A nanobody against a Bacteroidota carrier domain-containing protein

The target, a carrier domain-containing protein from Bacteroidota: MEQNEIIAQLRTTLYDVKPQISAAIGNADNFRDDWGLDSLELVEFVARIEQSFKILIPDKDLKELYSLNATAAYLHSKMIVV

The starting nanobody: QVQLQESGGGLVQAGGSLRLTCALSERTEDFFLLGWFRQPPGKEREFVASLLVLFGDTHYTDSVKGRFTISRDNAENTLYLQMNSLKTEDTAVYYCAALRSFRGLRLEEPYYWGQGTQVTVSS

Backbone model:
Amino acid sequence: MEQNEIIAQLRTTLYDVKPQISAAIGNADNFRDDWGLDSLELVEFVARIEQSFKILIPDKDLKELYSLNATAAYLHSKMIVV
Amino acid sequence: QVQLQESGGGLVQAGGSLRLTCALSERTEDFFLLGWFRQPPGKEREFVASLLVLFGDTHYTDSVKGRFTISRDNAENTLYLQMNSLKTEDTAVYYCAALRSFRGLRLEEPYYWGQGTQVTVSS
């Protein structure tokens, strides 16, 4: 799965969590610092990612998921063949 | 099995301070969320404060904001609640709690609970 396809799915997932930022947020924008996503909203976003991509994301990796680009890169590295 | 044990409760005059301690059988960094809850006499247990370990975020119920501080000591496997400017309405049994993973917030996994410590604030 290409990174742009992953980002598109992530925007759909983000819409379910915080729709007001889903279309407006830039791919490199920091979820928390730039758009005010709180820790509980981030956790909900990650939980939905686990479900959609059928992967397990360790708690220690949550800090790596700070933007659409960073999250897509993380997922690409974990899923290479999806 | 994770074990949590509270201490430091007692009787204190209104305006006074207490520091509650929660000893954990595991490292505090092994948990997603650490927290304090309390049960006032005749009432249901209520949220007081939480610390999201990975992010360092803290949250407080409005009635304690500015007066209570949650913190931890990784080296001692210990969670603290510093309670300042105590009021009679702070009288309750205080419980420490831990949640293993962020998934527990969504999947309703049970918190690990301590046995509680009594805090009584007299006027």
């Amino acid at each position: 799965m290409e990174q742009n396809e992953i980002i598109a799915q992530l925007r759909t997932t983000l819409y379910d969590v915080k729709p007001q930022i889903s279309a407006a947020i830039g791919n490199a924008d920091n979820f928390r610092d730039d758009w005010g996503l709180d820790s509980l909203e981030l956790v909900e976003f990650v939980a939905r990612i686990e479900q959609s991509f059928k992967i397990l994301i360790p708690d220690k990796d949550l800090k790596e998921l700070y933007s659409l680009n960073a999250t897509a890169a993380y997922l690409h590295s974990k899923m290479i063949v999806v | 099995q994770v074990q949590l044990q509270e201490s430091g409760g007692g009787l204190v005059q209104a305006g006074g301070s207490l520091r509650l301690t929660c000893a954990l059988s595991e490292r505090t960094e092994d948990f997603f969320l650490l927290g304090w809850f309390r049960q006032p006499p005749g009432k249901e247990r209520e949220f007081v404060a939480s610390l999201l370990v990975l992010f360092g975020d803290t949250h407080y119920t409005d009635s304690v904001k500015g007066r209570f501080t949650i913190s931890r000591d990784n080296a001692e496997n210990t969670l603290y609640l510093q309670m300042n400017s105590l009021k009679t309405e702070d009288t309750a049994v205080y419980y420490c709690a831990a949640l293993r993973s962020f998934r527990g917030l969504r999947l309703e996994e049970p918190y690990y609970w301590g046995q509680g410590t009594q805090v009584t604030v007299s006027s």

All structures and binding outcomes here were computed, not measured. Residues are numbered sequentially along each chain, not by an antibody scheme.

The site combined a nonpolar helical surface on the target (L40, L42, V43, V46, A47, L62) with charged residues such as R32, E44, E50, D59 and K63, and a loop running from L56 to P58. The nanobody approached it with F32 from CDR1, with L54, F55 and D57 from CDR2, and with S101, F102, R103 and R106 from CDR3. Each design was compared with the parent sequence, meaning the best one up to that point.

1. The first design combined F32→W in CDR1 with R103→N in CDR3 and was less likely to bind, by the model. F32 had rested on the target's V43, while R103 had formed salt bridges with the target's E50 and D59. Asparagine lacks that charge and reach, and tryptophan needs more room, but the variant could not be placed reliably and either change might have been responsible.

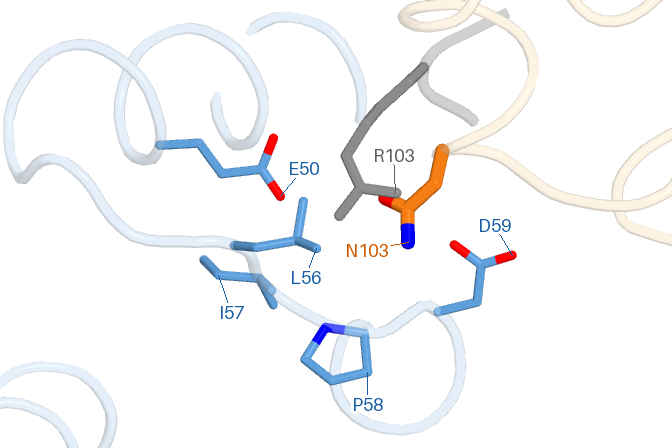
R103→N beside the target's E50, L56, I57 and D59, with the old side chain gray, the new one orange and target residues blue, as in all close-ups. Only one of the repeated predictions is pictured each time, with dashes for its possible hydrogen bonds; a bond that most other predictions lack is treated as absent in the text.

2. With F55→L in CDR2 and R103→Y, binding was predicted to be less likely. F55 had lain against the target's R32, L42 and L62. The pair removed both that ring and a positive charge facing acidic residues, and no dependable pose emerged to show which mattered.

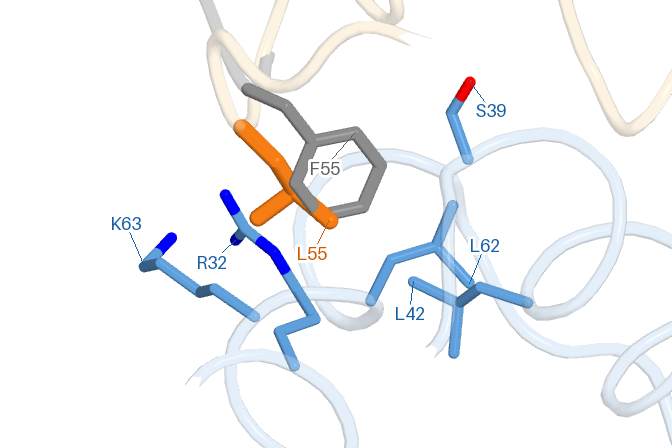
F55→L with the target's R32, S39, L42, L62 and K63.

3. F55→H with S101→P in CDR3 also came out less likely to bind in the model. Histidine offered a more polar ring to the target's leucines, and proline lacked the hydroxyl of S101, which had hydrogen-bonded to the target's D59. The pose was uncertain, so both explanations remained guesses.

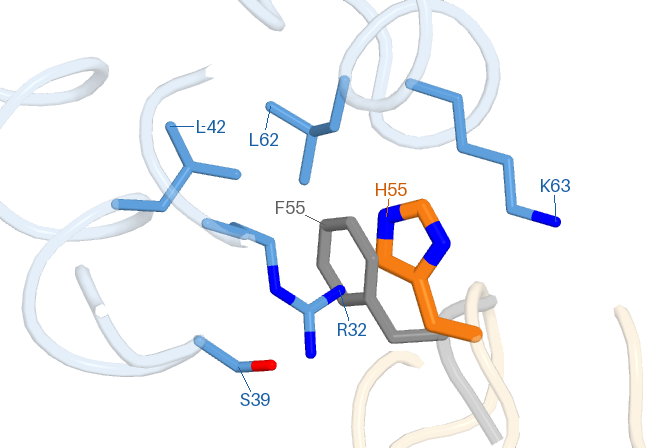
F55→H laid onto the parent's pose, near the target's R32, L42 and L62.

4. F102→V, alone in CDR3, lowered the modelled likelihood of binding. The phenylalanine had spanned the target's V43, V46, A47, E50, D59 and L62. Valine, though also nonpolar, was probably too short to cover this patch, and the model found no convincing placement.

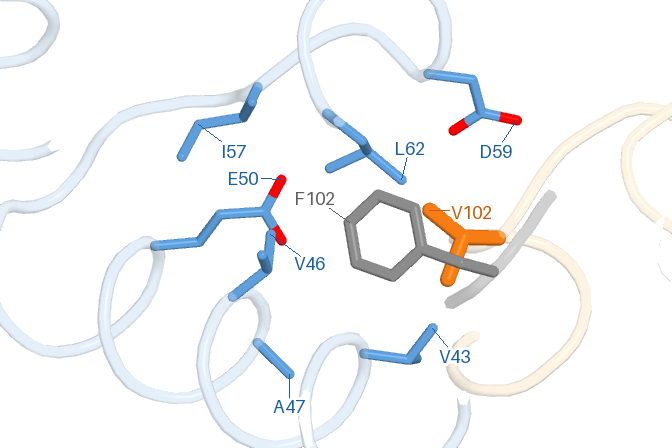
F102→V among the target's V43, V46, A47, E50, D59 and L62.

5. The design with F32→N was less likely to bind, by the model. A small polar amide replaced the ring against the target's V43, and the pose became unreliable, suggesting that this modest nonpolar contact mattered.

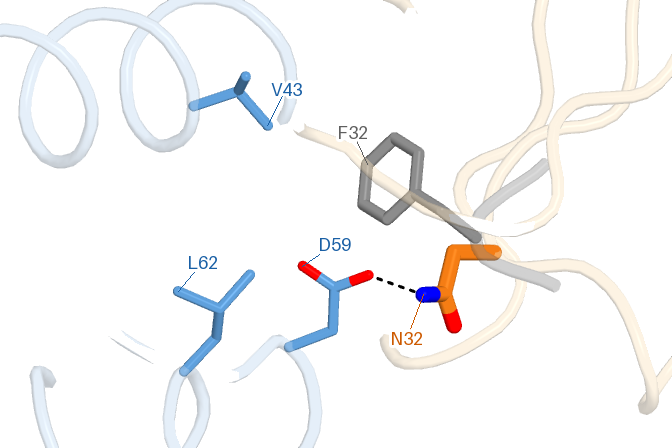
F32→N near the target's V43, D59 and L62.

6. F102→W with R103→H was far more likely to bind, by the model, and became the parent sequence. Tryptophan covered the same patch as phenylalanine and added a hydrogen bond to the backbone of the target's I57, something its ring NH makes possible. Histidine gave up arginine's salt bridges and its own bond to that backbone, but hydrogen-bonded to the target's E50 and stayed against L56. The credit belonged to the pair.

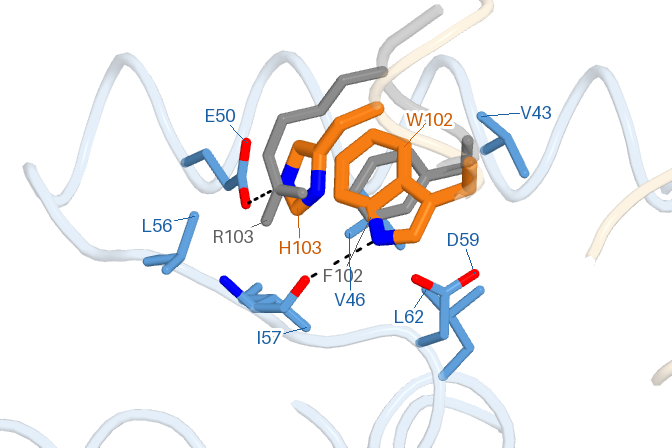
F102→W and R103→H with the target's V43, V46, E50, L56, I57, D59 and L62.

7. Next came H103→L with R106→K, predicted to be far less likely to bind. Leucine could not keep histidine's hydrogen bond to the target's E50, whereas lysine preserved the charge of R106, which by now lay against the target's A47. That made leucine the likelier cause, although there was no trustworthy pose to confirm it.

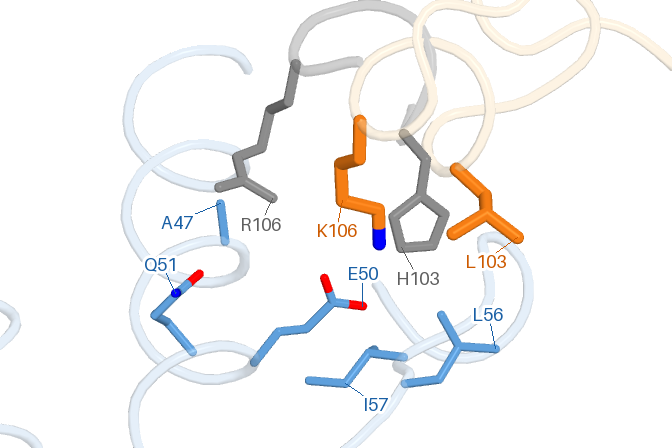
H103→L and R106→K laid onto the parent's pose, near the target's A47, E50 and L56.

8. L52→I in CDR2 made binding more likely in the model and was carried forward. Leucine had touched the target's L40, and isoleucine met both L40 and S39, while the nanobody's F55 gained contact with the target's K63. Branching nearer the backbone may have seated the loop more snugly.

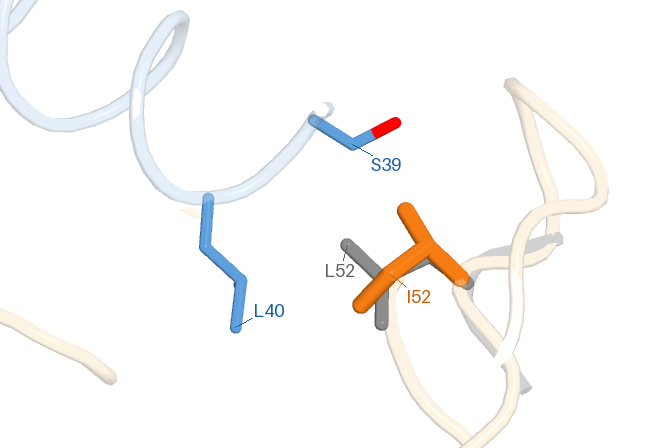
L52→I against the target's S39 and L40.

9. With L105→V in CDR3, the model found the design far less likely to bind. Leucine had only grazed the target's L40 and V43, and the shorter valine made no lasting contact. Such a light touch hardly explained so large an effect; leucine may also have supported the loop's shape.

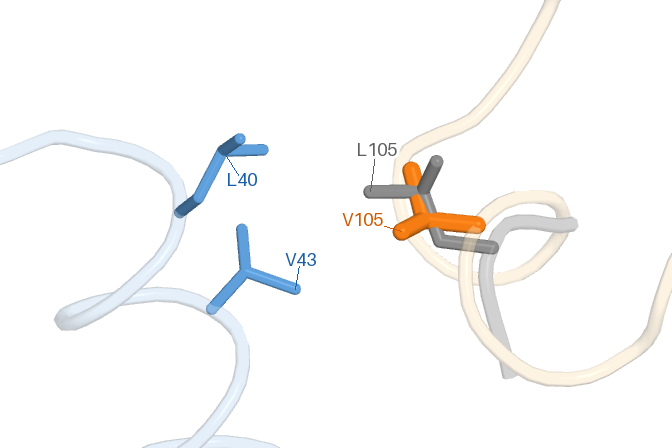
L105→V near the target's L40 and V43.

10. F32→L gave a design far less likely to bind, by the model, and its pose was unresolved. Leucine kept the nonpolar character facing the target's V43. Taken with the asparagine result, this suggested that the size or flatness of the ring mattered too.

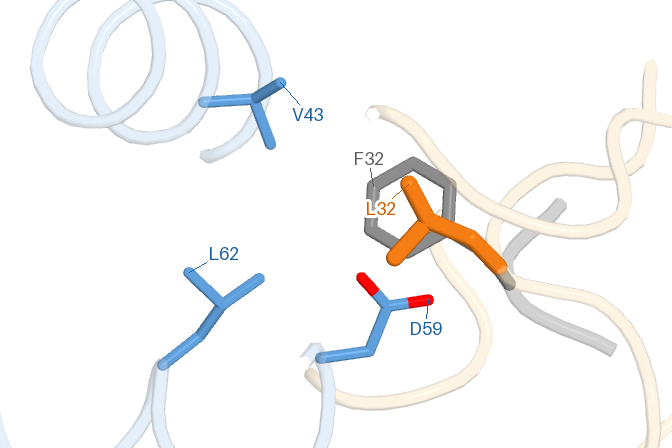
F32→L near the target's V43, D59 and L62.

11. L54→Q in CDR2 left the predicted likelihood of binding about the same, and the parent sequence was kept. Leucine had leaned on the target's L62 and K63. Glutamine lost L62, stayed against K63 and hydrogen-bonded to the target's backbone at D59, with a further bond from its own backbone to K63. Polar contacts apparently made up for the nonpolar one.

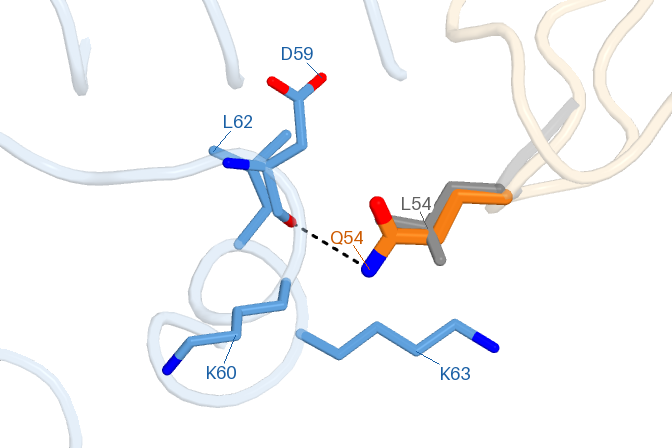
L54→Q with the target's D59, K60, L62 and K63.

12. Combining F55→S with S101→R made binding far less likely, by the model. Serine could not fill the space where F55 met the target's R32, S39, L42, L62 and K63. Arginine suited the charge of the target's D59 but may have been too bulky for serine's place. With no reliable pose, the effects could not be separated.

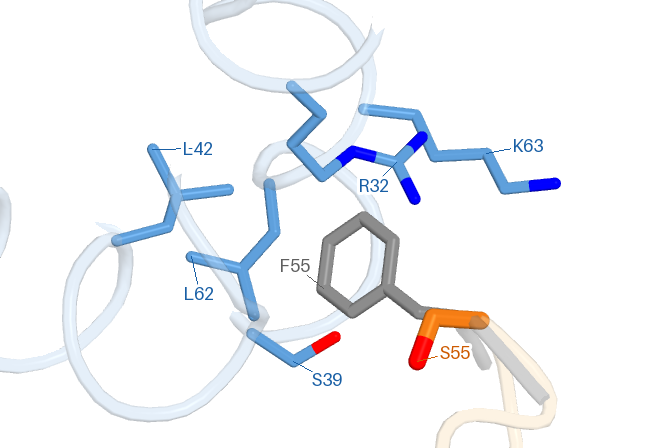
F55→S laid onto the parent's pose, near the target's R32, S39, L42, L62 and K63.

13. R106→K with E109→D, both in CDR3, was predicted more likely to bind and became the parent sequence. Lysine only brushed the target's A47, where arginine had rested, and neither acid at 109 held a contact with the target. The contacts did not explain the gain.

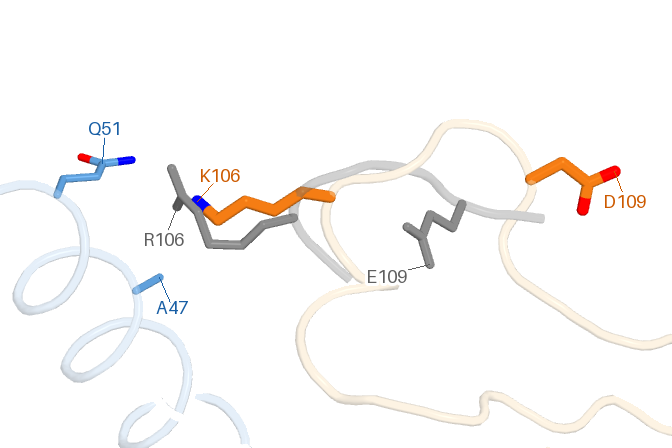
R106→K and E109→D, with the target's A47 and Q51.

14. W102→Y with K106→F was about as likely to bind as the parent sequence, by the model, and was not adopted. Tyrosine lost the target's A47 but kept the hydrogen bond to the I57 backbone and formed one with E50. Phenylalanine settled against the target's E44 and A47. Another hydrogen-bonding aromatic thus seemed acceptable at 102, at least in this pairing.

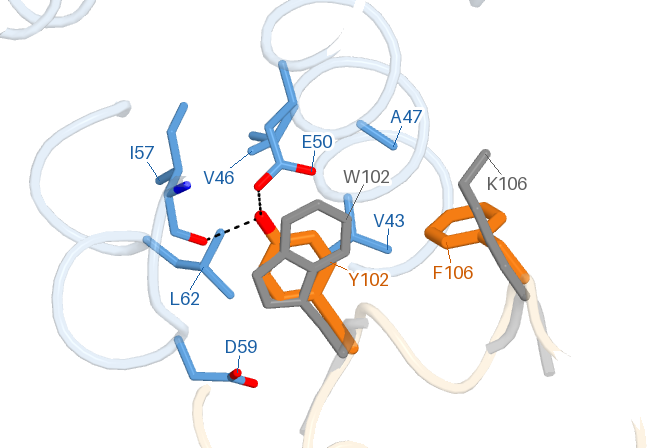
W102→Y and K106→F with the target's V43, V46, A47, E50, I57, D59 and L62.

15. D57→T in CDR2 with S101→D was far less likely to bind in the model. Threonine kept a hydrogen bond to the target's S39 but lost the salt bridge with R32 and the bond to the S39 backbone. At 101, a hydrogen bond to the target's D59 gave way to two negative charges side by side. Either could have outweighed the relief of removing an acid near the target's D38.

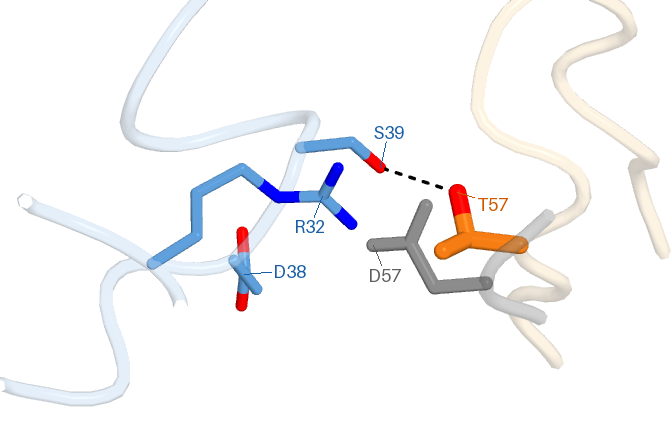
D57→T with the target's R32, D38 and S39.

16. W102→F with H103→R restored the starting residues and reduced the predicted likelihood of binding. Arginine regained its salt bridge with the target's E50 and its bond to the I57 backbone. However, phenylalanine lacked tryptophan's bond to that backbone and its contact with E50, and the nanobody's F32 lost touch with the target's L62. This supported the tryptophan and histidine pair, again without separating them.

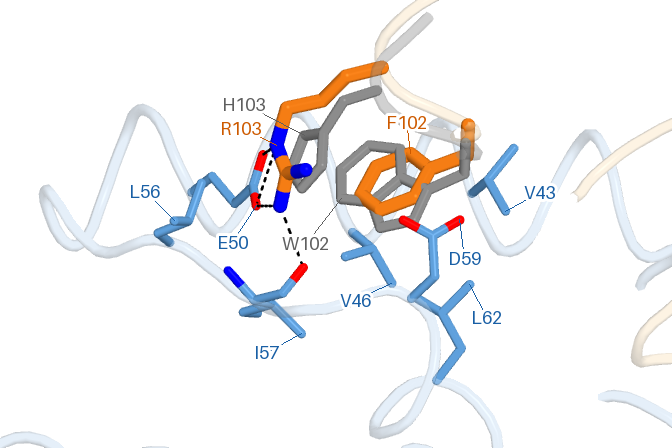
W102→F and H103→R with the target's V43, V46, E50, L56, I57, D59 and L62.

17. P110→L in CDR3 was more likely to bind, by the model, and was retained. Neither residue held on to the target, but the nanobody's L105 now rested on the target's L40, and K106 formed a salt bridge with the target's E44. Removing proline's backbone constraint may have let the loop settle closer.

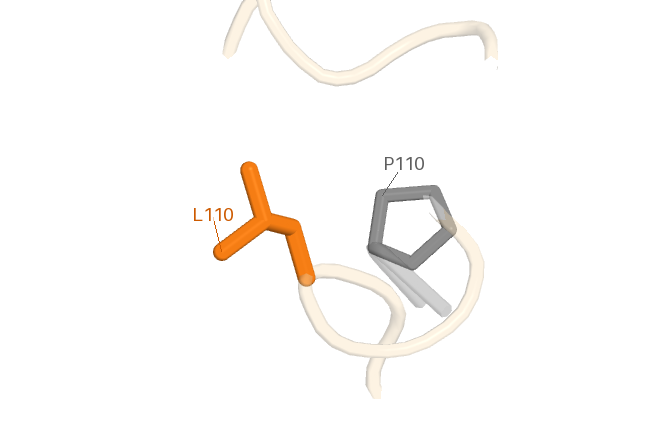
P110→L, with no target residue close enough to be drawn.

18. With L54→F, modelled binding became less likely. The ring touched the target's D59 as well as L62 and K63, but the backbone hydrogen bond to K63 disappeared, as did the contact between the nanobody's F55 and K63. Since glutamine had been tolerated, the ring's bulk was the probable difficulty.

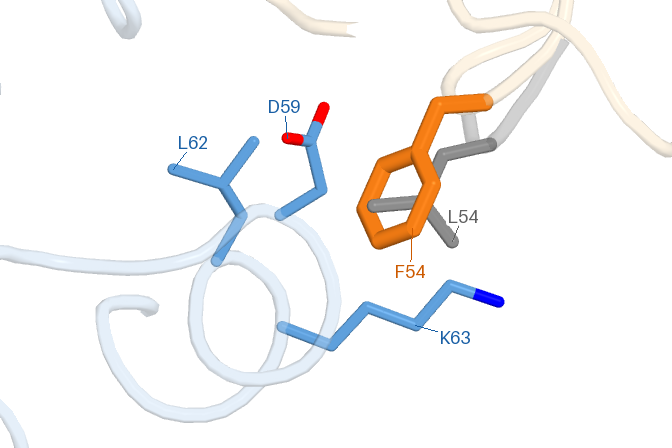
L54→F with the target's D59, L62 and K63.

19. I52→S with L105→I was far less likely to bind, by the model, and could not be placed with confidence. Both original residues had touched the target's L40. Serine removed nonpolar surface, and isoleucine branched near the backbone like the earlier valine at 105, so either might have contributed.

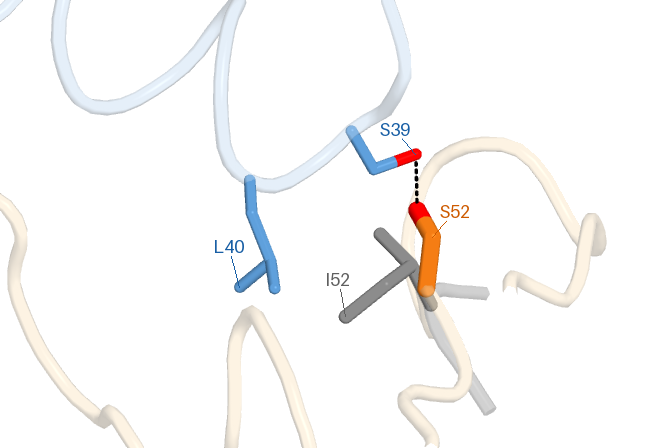
I52→S near the target's S39 and L40.

The best design overall was design 17, carrying L52→I, F102→W, R103→H, R106→K, E109→D and P110→L. By the model, it was far more likely to bind than the starting nanobody, and its interface was predicted with confidence.

Its sequence: QVQLQESGGGLVQAGGSLRLTCALSERTEDFFLLGWFRQPPGKEREFVASLIVLFGDTHYTDSVKGRFTISRDNAENTLYLQMNSLKTEDTAVYYCAALRSWHGLKLEDLYYWGQGTQVTVSS

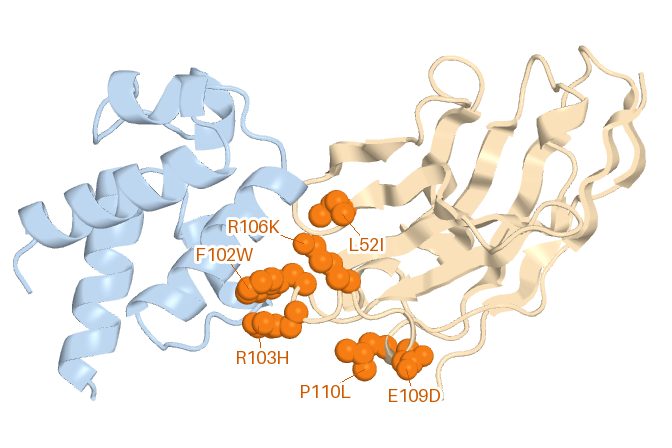
The final complex, with the target pale blue, the nanobody pale orange and side chains that differ from the start as orange spheres.

For this target, the predictions favored a large, hydrogen-bonding aromatic at nanobody position 102, covering the target's V43, V46 and L62 and reaching the I57 backbone, paired with H103 facing the target's E50. They favored phenylalanine at 32 against the target's V43, and I52 and L105 against its L40. F55 beside the target's L42 and L62, D57 opposite its R32 and S101 next to its D59 were best kept, although these were only changed in pairs. K106 ended up facing the target's E44, and leucine was preferred to proline at 110, away from the interface.

The predictions argued against valine at 102 or 105, asparagine or leucine at 32, and a bulky ring at 54, where leucine or glutamine served. More tentatively, they disfavored a purely nonpolar side chain at 103 and an acid at 101.